# Side-chain swaps in an antibody Fv against the RimO TRAM domain

The target was the TRAM domain of the ribosomal protein uS12 methylthiotransferase RimO from Chlorobium phaeobacteroides.

Target sequence: RALEEKALKVLVEEVEDNLAFARTEYDAPEVDNECVLDTAGIDIRPGDFCMATIEESSAYELVGRIKN

Starting Fv, numbered sequentially along each chain: VH: EVQLVQSGAEVKKPGSSVKVSCKASGGTFSLSVISWVRQAPGQGLEWMGAIIVILGKTNYAQKFQGRVTITADESTSTAYMELSSLRSEDTAVYYCARALGVLDFELYWGQGTLVTVSS VL: NFMLTQPHSVSESPGKTVTISCTRSSGSIDRRGIQWYQQRPGSAPTTVIYEGNKRPSGVPDRFSGSIDSSSNSASLTISGLKTEDEADYYCQSSKRPPYRQVFGGGTKLTVL

A model of the two together, with the target as the first chain:
């Protein structure tokens, strides 16, 4: 997918056990905008916007890490 | 077709460790969440922990924190669970269970591996 | 942290309908996170319901799931009971992804 290895802006909806569950600001009709992200030890709260690097993608999910 | 095949039964002495394997076929292994669940004789299902394969990210039940290690090898599509400092109460059937994606709730189960801890 | 409570056992005659309850002790029950597993004696568990009411391929439509928010519970209903349905049944709750899991204590279904 074209989204892999790009930094994307996401809105964090939930954080648990060093995972952030977020939605992308990117609004492509073919891509489910749900993301599961390793917080990488960064202090992130629901409602935050942050940048994420996508490592894997499928039809409806993006998996990656919070950047910086 | 999704299939999970686990390693064979083991008999262990107290204080030792066991490592159970779970080979997956079907789907994209890297997107999987692999969980480990055990069942002592006559008892219910007990969650031990899970790994998100592509991230290498693990979460363990507090009861097993410090004794369990869950890993995955993408090149062989195989997950592992290692439980150390075994006690007689660790005698159980150990199951791997797989979600095909990190947002999928449906689980596919391995056949189970009996681990017997006796002196 | 919360518990899922199931009856220890239920029984019913072939052809009849049985309902197995699964009550969450704290926090609101969410249909999407509720799964049901069947475990026949000597066998691994198999998924019979996921996301509260969805059936995997190959699971007959006589298996159904539901949520009752007022009692904070989920239910597995099996109609047209067959002797092959005799098994242990476990409810399970997980967040998305299914990264942390809580199992109910299990219910032994006897078909008499």

Every structure and outcome here is a computed prediction, with nothing measured at the bench.

## Heavy-chain L55Q and V102H, light-chain R100K

Checked in silico, these swaps looked like a large downgrade. In the starting template, heavy-chain Leu55 lay along target Val63 to Arg65, heavy-chain Val102 met target Val36 and Val63, and light-chain Arg100 paired with target Glu16 and Asp17. The variant had no reliable placement, perhaps because two hydrophobic contacts turned polar together.

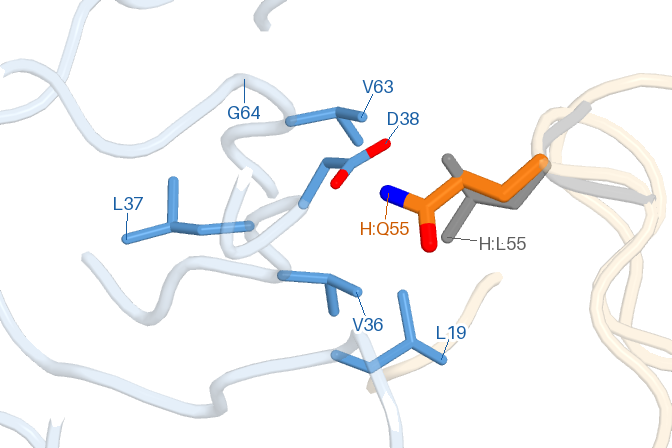
Heavy-chain L55Q near target Val63 and Gly64, with the old binder overlaid on the new pose (old side chain gray, new orange, target blue). In every panel, a dashed line is a polar contact in that particular model; only those that persist from model to model count as bonds in the text.

## Heavy-chain K57I, light-chain K95F

For this design, predicted binding strength held about level, and the template stayed. Heavy-chain Ile57 exchanged a salt bridge to target Asp38 for packing against that residue and Leu19. Light-chain Phe95 gave up bridges to target Glu14 and Glu16 and only grazed the latter. Neither lysine seemed essential.

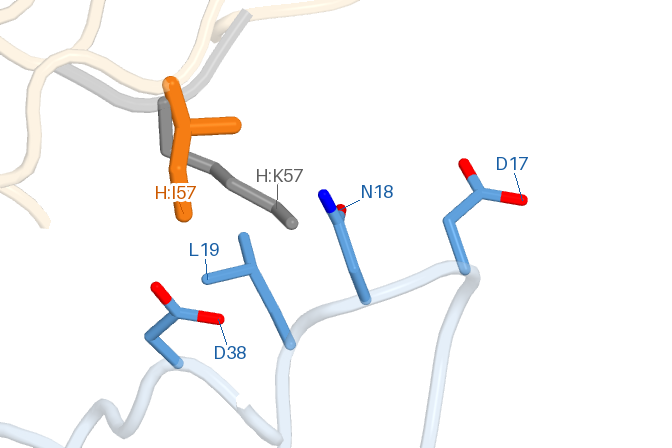
Heavy-chain K57I beside target Asn18, Leu19 and Asp38.

## Heavy-chain N59F, light-chain R100V

Following these swaps, modelled binding was essentially unaltered, and neither was kept. Heavy-chain Phe59 replaced a hydrogen bond to target Asp17 with packing against Asp17 and Leu19. Light-chain Val100 lost the salt bridges to target Glu16 and Asp17, which the new packing may have offset.

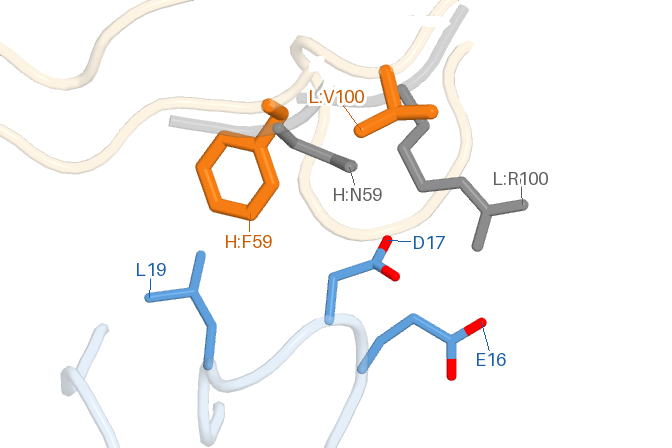
Heavy-chain N59F and light-chain R100V with target Glu16, Asp17 and Leu19.

## Heavy-chain K57I

The computed verdict on K57I alone was slightly beneficial, making this the template. The isoleucine still touched target Asn18 and Asp38 and now reached Leu19, while heavy-chain Ile54 picked up target Glu55 and Glu56. Extra packing plausibly repaid the lost salt bridge to target Asp38.

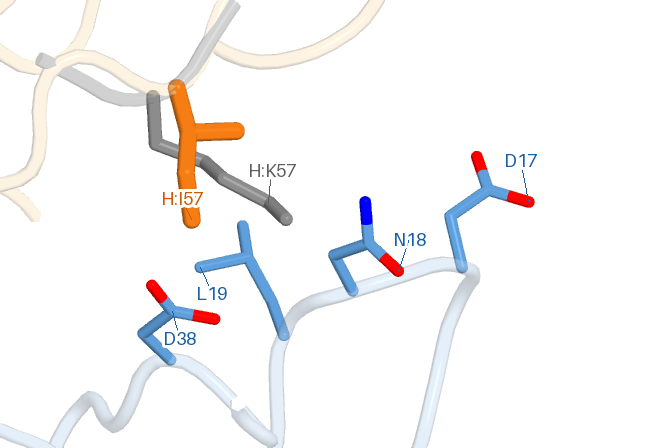
Heavy-chain K57I among target Asp17, Asn18, Leu19 and Asp38.

## Heavy-chain L31G and G101R, light-chain K95F

In silico this design looked like an upgrade, and it became the template. Heavy-chain Gly31 surrendered the leucine's packing against target Glu56 and Val63, and light-chain Phe95, like the lysine before it, only brushed the surface. Heavy-chain Arg101 settled against target Glu61, which the glycine had scarcely reached, and heavy-chain Asp104 no longer sat close to that acid. Reduced repulsion may have helped, although no swap was isolated.

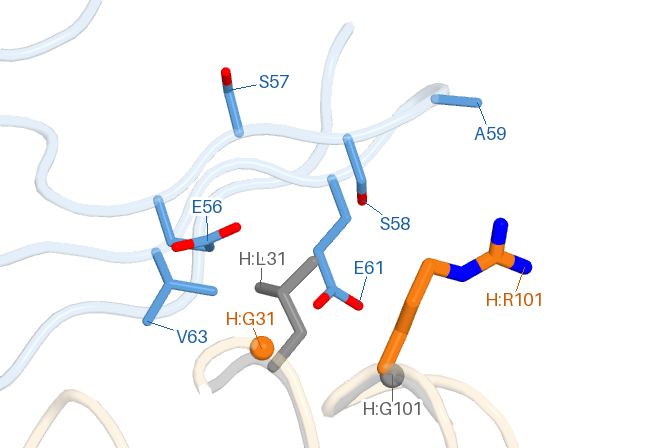
Heavy-chain L31G and G101R near target Glu56, Glu61 and Val63.

## Heavy-chain I54K and V102W, light-chain Y99H

For this variant, predicted binding strength shrank sharply. Heavy-chain Ile54 had rested on target Glu55, Glu56 and Val63, heavy-chain Val102 on target Val36, and light-chain Tyr99 on target Glu16 and Asp17. No trustworthy complex emerged, so crowding by the tryptophan was only a guess.

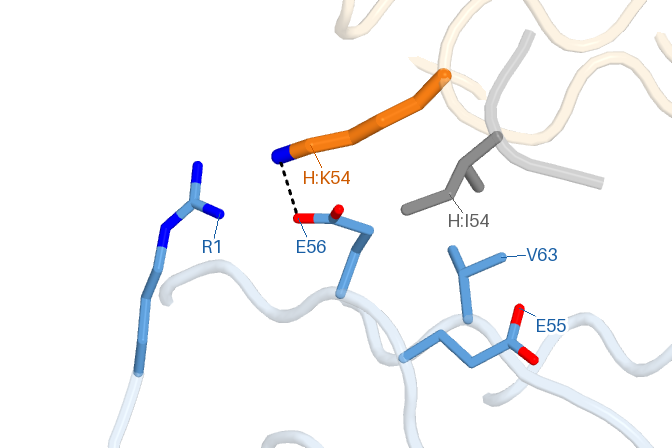
Heavy-chain I54K with target Glu55, Glu56 and Val63.

## Heavy-chain I57N

Following I57N, computed binding was about unchanged, and the template kept isoleucine. Both side chains leaned on target Asp38, suggesting that this position did not strictly require a hydrophobic residue. Light-chain Arg100 regained its bridges to target Glu16 and Asp17 without net benefit.

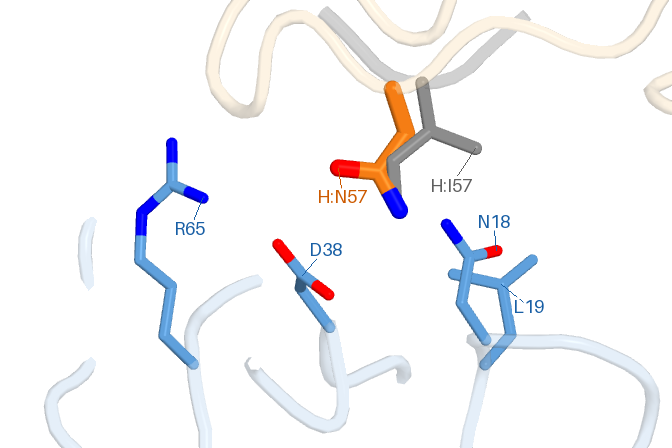
Heavy-chain I57N near target Asn18, Leu19 and Asp38.

## Heavy-chain R101H, light-chain R96Y

The prediction for this pair came back detrimental. Heavy-chain His101 still contacted target Glu61. Light-chain Tyr96 stayed on target Phe21 and added Glu16, but a hydrogen bond replaced the salt bridge to target Glu14. Removing positive charge beside two acids was a plausible cause.

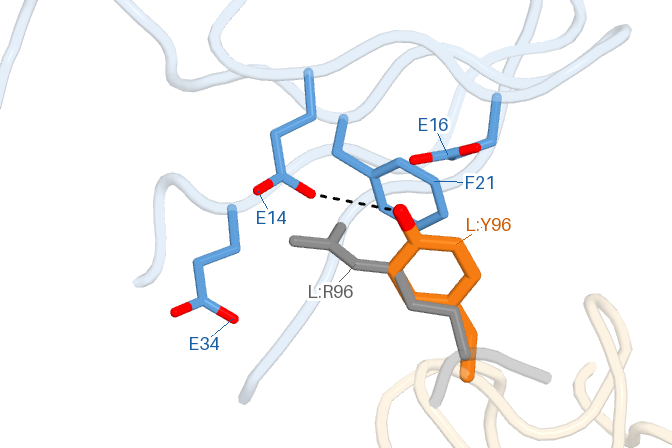
Light-chain R96Y with target Glu14, Glu16 and Phe21.

## Heavy-chain I52M and V102K, light-chain R96V

Checked computationally, the trio looked like a severe downgrade. Heavy-chain Ile52 and Val102 had covered target Leu19 and Val36 respectively, while light-chain Arg96 paired with target Glu14. The new binding mode was uncertain, but a lysine against that hydrophobic valine would probably be costly to bury.

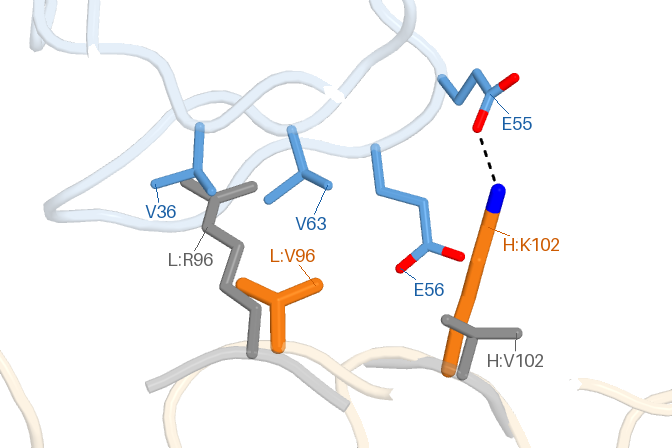
Heavy-chain V102K and light-chain R96V, the old binder overlaid on the new pose, with target Val36, Glu55, Glu56 and Val63.

## Heavy-chain L107Q, light-chain P97S

For this design, predicted binding strength grew greatly, and it became the template. Light-chain Pro97 had only skimmed target Leu19, whereas the serine sat against target Phe21. Heavy-chain Gly31 and Asn59 gained hydrogen bonds to target Glu56 and Asp17 respectively. Heavy-chain position 107 made no lasting target contact before or after. Either swap may have let the loops settle differently, but the contacts did not explain so large a gain.

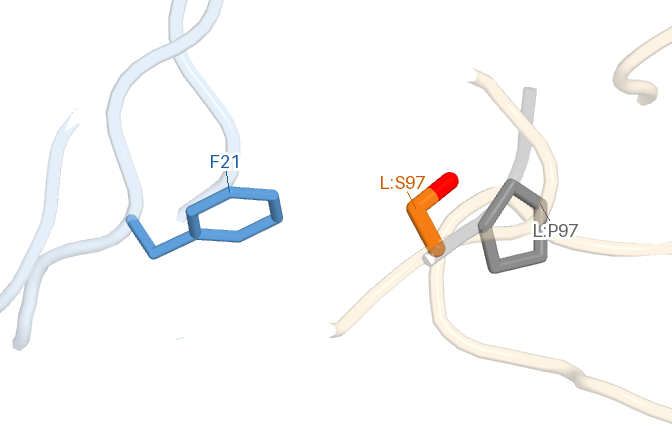
Light-chain P97S beside target Phe21.

## Heavy-chain L103R

Following L103R, modelled binding was drastically reduced. The leucine had nestled among target Phe21, Glu34, Val36 and Glu61, with a backbone hydrogen bond to the last. With arginine, the Fv could not be placed reliably. Despite its flanking acids, this site apparently needed a nonpolar side chain.

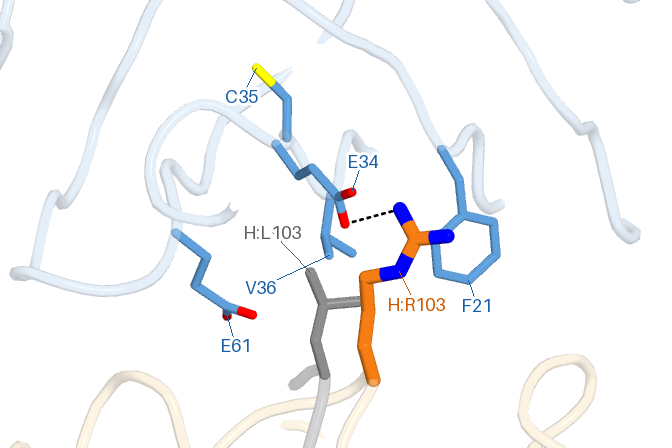
Heavy-chain L103R among target Phe21, Glu34, Val36 and Glu61.

## Heavy-chain I57T, light-chain F95K and Y99L

The computed verdict on these swaps was detrimental. Heavy-chain Thr57 added a hydrogen bond to target Asp38, and light-chain Lys95 formed a salt bridge to target Glu14 but lost the ring's contact with target Phe21. Light-chain Leu99 kept target Leu19 while losing the hydrogen bond and packing at Asn18. The new polar pairings seemingly could not replace the two aromatics.

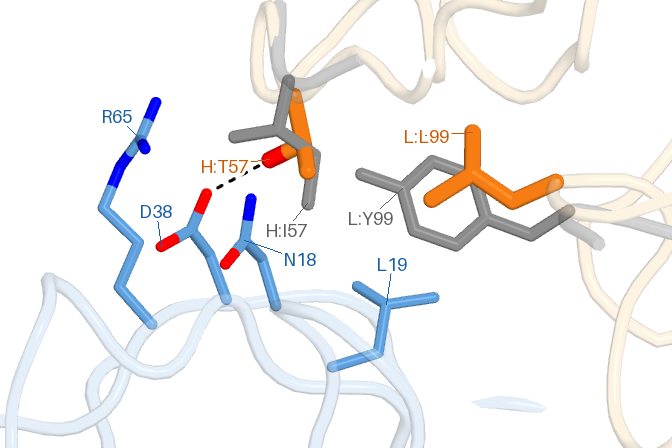
Heavy-chain I57T and light-chain Y99L with target Asn18, Leu19 and Asp38.

## Heavy-chain L55D, light-chain S97Y

In silico this pair looked like a major downgrade. Heavy-chain Leu55 had lain along target Val63 to Arg65, and light-chain Ser97 against target Phe21. No dependable pose remained. An aspartate near target acids, a bulky ring in place of serine, or both could have been responsible.

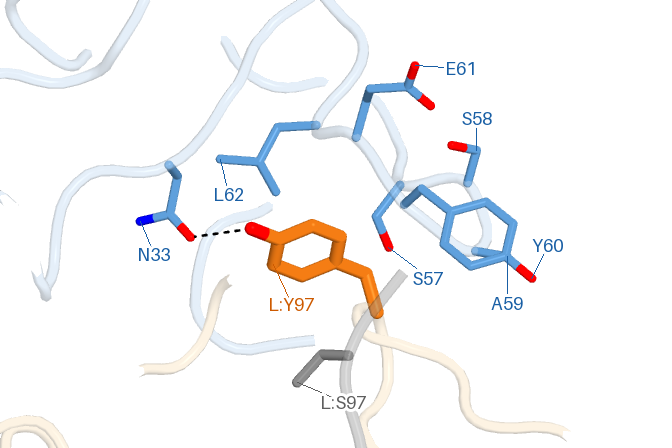
Light-chain S97Y, the old binder overlaid on the new pose, with target Asn33, Tyr60 and Glu61.

## Heavy-chain I52W, light-chain R100D

For this variant, expected binding strength fell steeply. Heavy-chain Ile52 had touched target Leu19, and light-chain Arg100 target Glu16. The new complex was too uncertain to read, though the tryptophan may have been oversized and the aspartate repelled by the acidic surface.

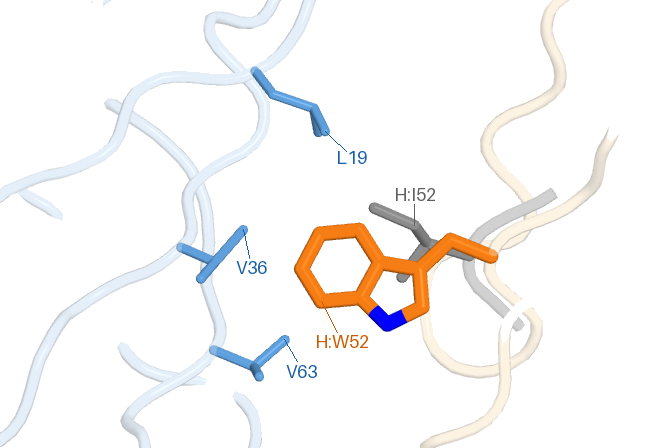
Heavy-chain I52W near target Leu19, Val36 and Val63.

## Heavy-chain I54R and V102L, light-chain R96Y

Following these swaps, predicted binding was greatly reduced. Heavy-chain Ile54 and Val102 had met target Val63 and Val36 respectively, and light-chain Arg96 had bridged target Glu13 and Glu34. No convincing arrangement replaced these contacts. Every design that replaced heavy-chain Val102 had now fared far worse, though always with other swaps present.

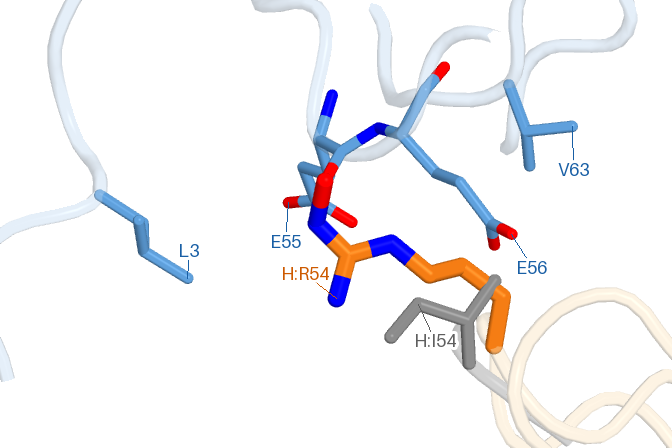
Heavy-chain I54R beside target Glu55, Glu56 and Val63.

## Heavy-chain L55V

The modelled verdict on L55V was strongly detrimental. Valine kept target Gly64 and Arg65, including the backbone hydrogen bond, but no longer reached Val63. Light-chain Ser97 also left target Phe21, and light-chain Tyr99 lost its hydrogen bond to target Asn18. Leucine's length seemed to matter, beyond simply being hydrophobic.

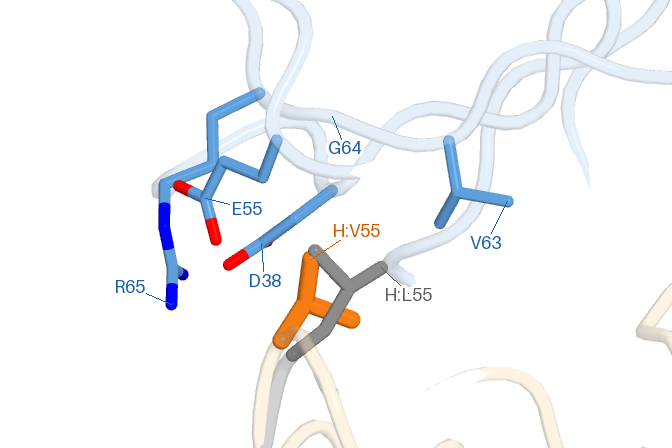
Heavy-chain L55V with target Val63, Gly64 and Arg65.

## Heavy-chain L55E, light-chain R100H

Checked in silico, this design looked like a large downgrade. Heavy-chain Glu55 reached target Val63 as leucine had, hydrogen-bonded to the target Gly64 backbone and bridged target Arg65, but lay close to target Asp38 and Glu55. Light-chain His100 retained only a glancing contact with target Glu16. Repulsion probably outweighed the new bonds, although the histidine may have contributed.

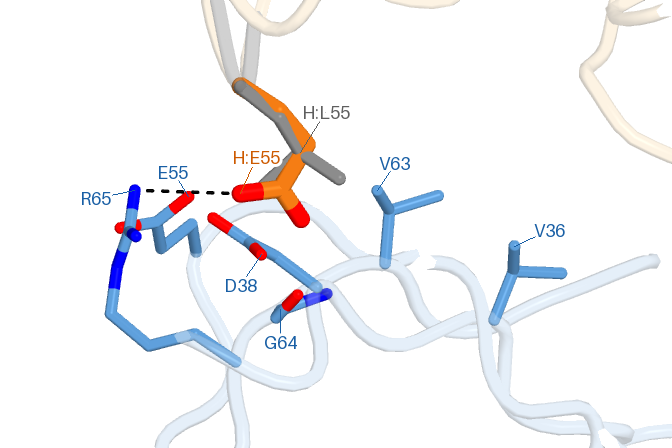
Heavy-chain L55E among target Asp38, Glu55, Val63 and Arg65.

## The resulting Fv and what the target favored

The best design carried heavy-chain L31G, K57I, G101R and L107Q with light-chain K95F and P97S. It had a confidently modelled interface and was predicted to bind far better than the start.

Final sequence: VH: EVQLVQSGAEVKKPGSSVKVSCKASGGTFSGSVISWVRQAPGQGLEWMGAIIVILGITNYAQKFQGRVTITADESTSTAYMELSSLRSEDTAVYYCARALRVLDFEQYWGQGTLVTVSS VL: NFMLTQPHSVSESPGKTVTISCTRSSGSIDRRGIQWYQQRPGSAPTTVIYEGNKRPSGVPDRFSGSIDSSSNSASLTISGLKTEDEADYYCQSSFRSPYRQVFGGGTKLTVL

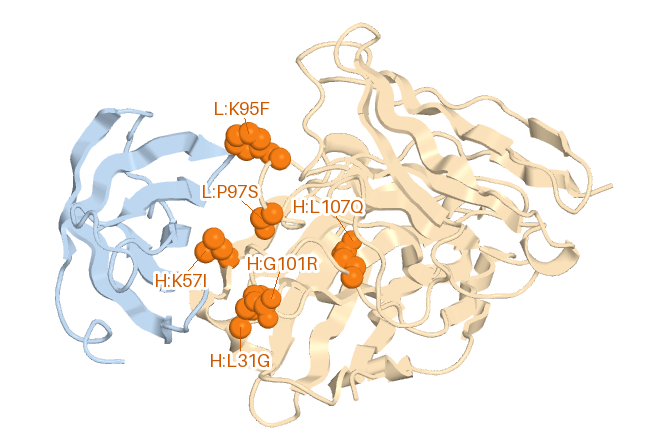
The final complex, with the target pale blue, the binder pale orange and side chains differing from the start as orange spheres.

The predictions favored a hydrophobic heavy-chain core: Ile52 on target Leu19, Ile54 and Leu55 on target Val63, and Val102 and Leu103 on target Val36, both making backbone hydrogen bonds to target Glu61. Single swaps supported the two leucines most directly.

Around that core, they favored arginine at heavy-chain 101 and light-chain 96 facing target acids, aromatics at light-chain 95 and 99, and light-chain Ser97 together with heavy-chain Gln107, all inferred from combined swaps. Heavy-chain 57 was more forgiving. The predictions argued against adding charge or bulk to the core, shortening heavy-chain Leu55, or trading close packing for salt bridges merely because the target was acidic.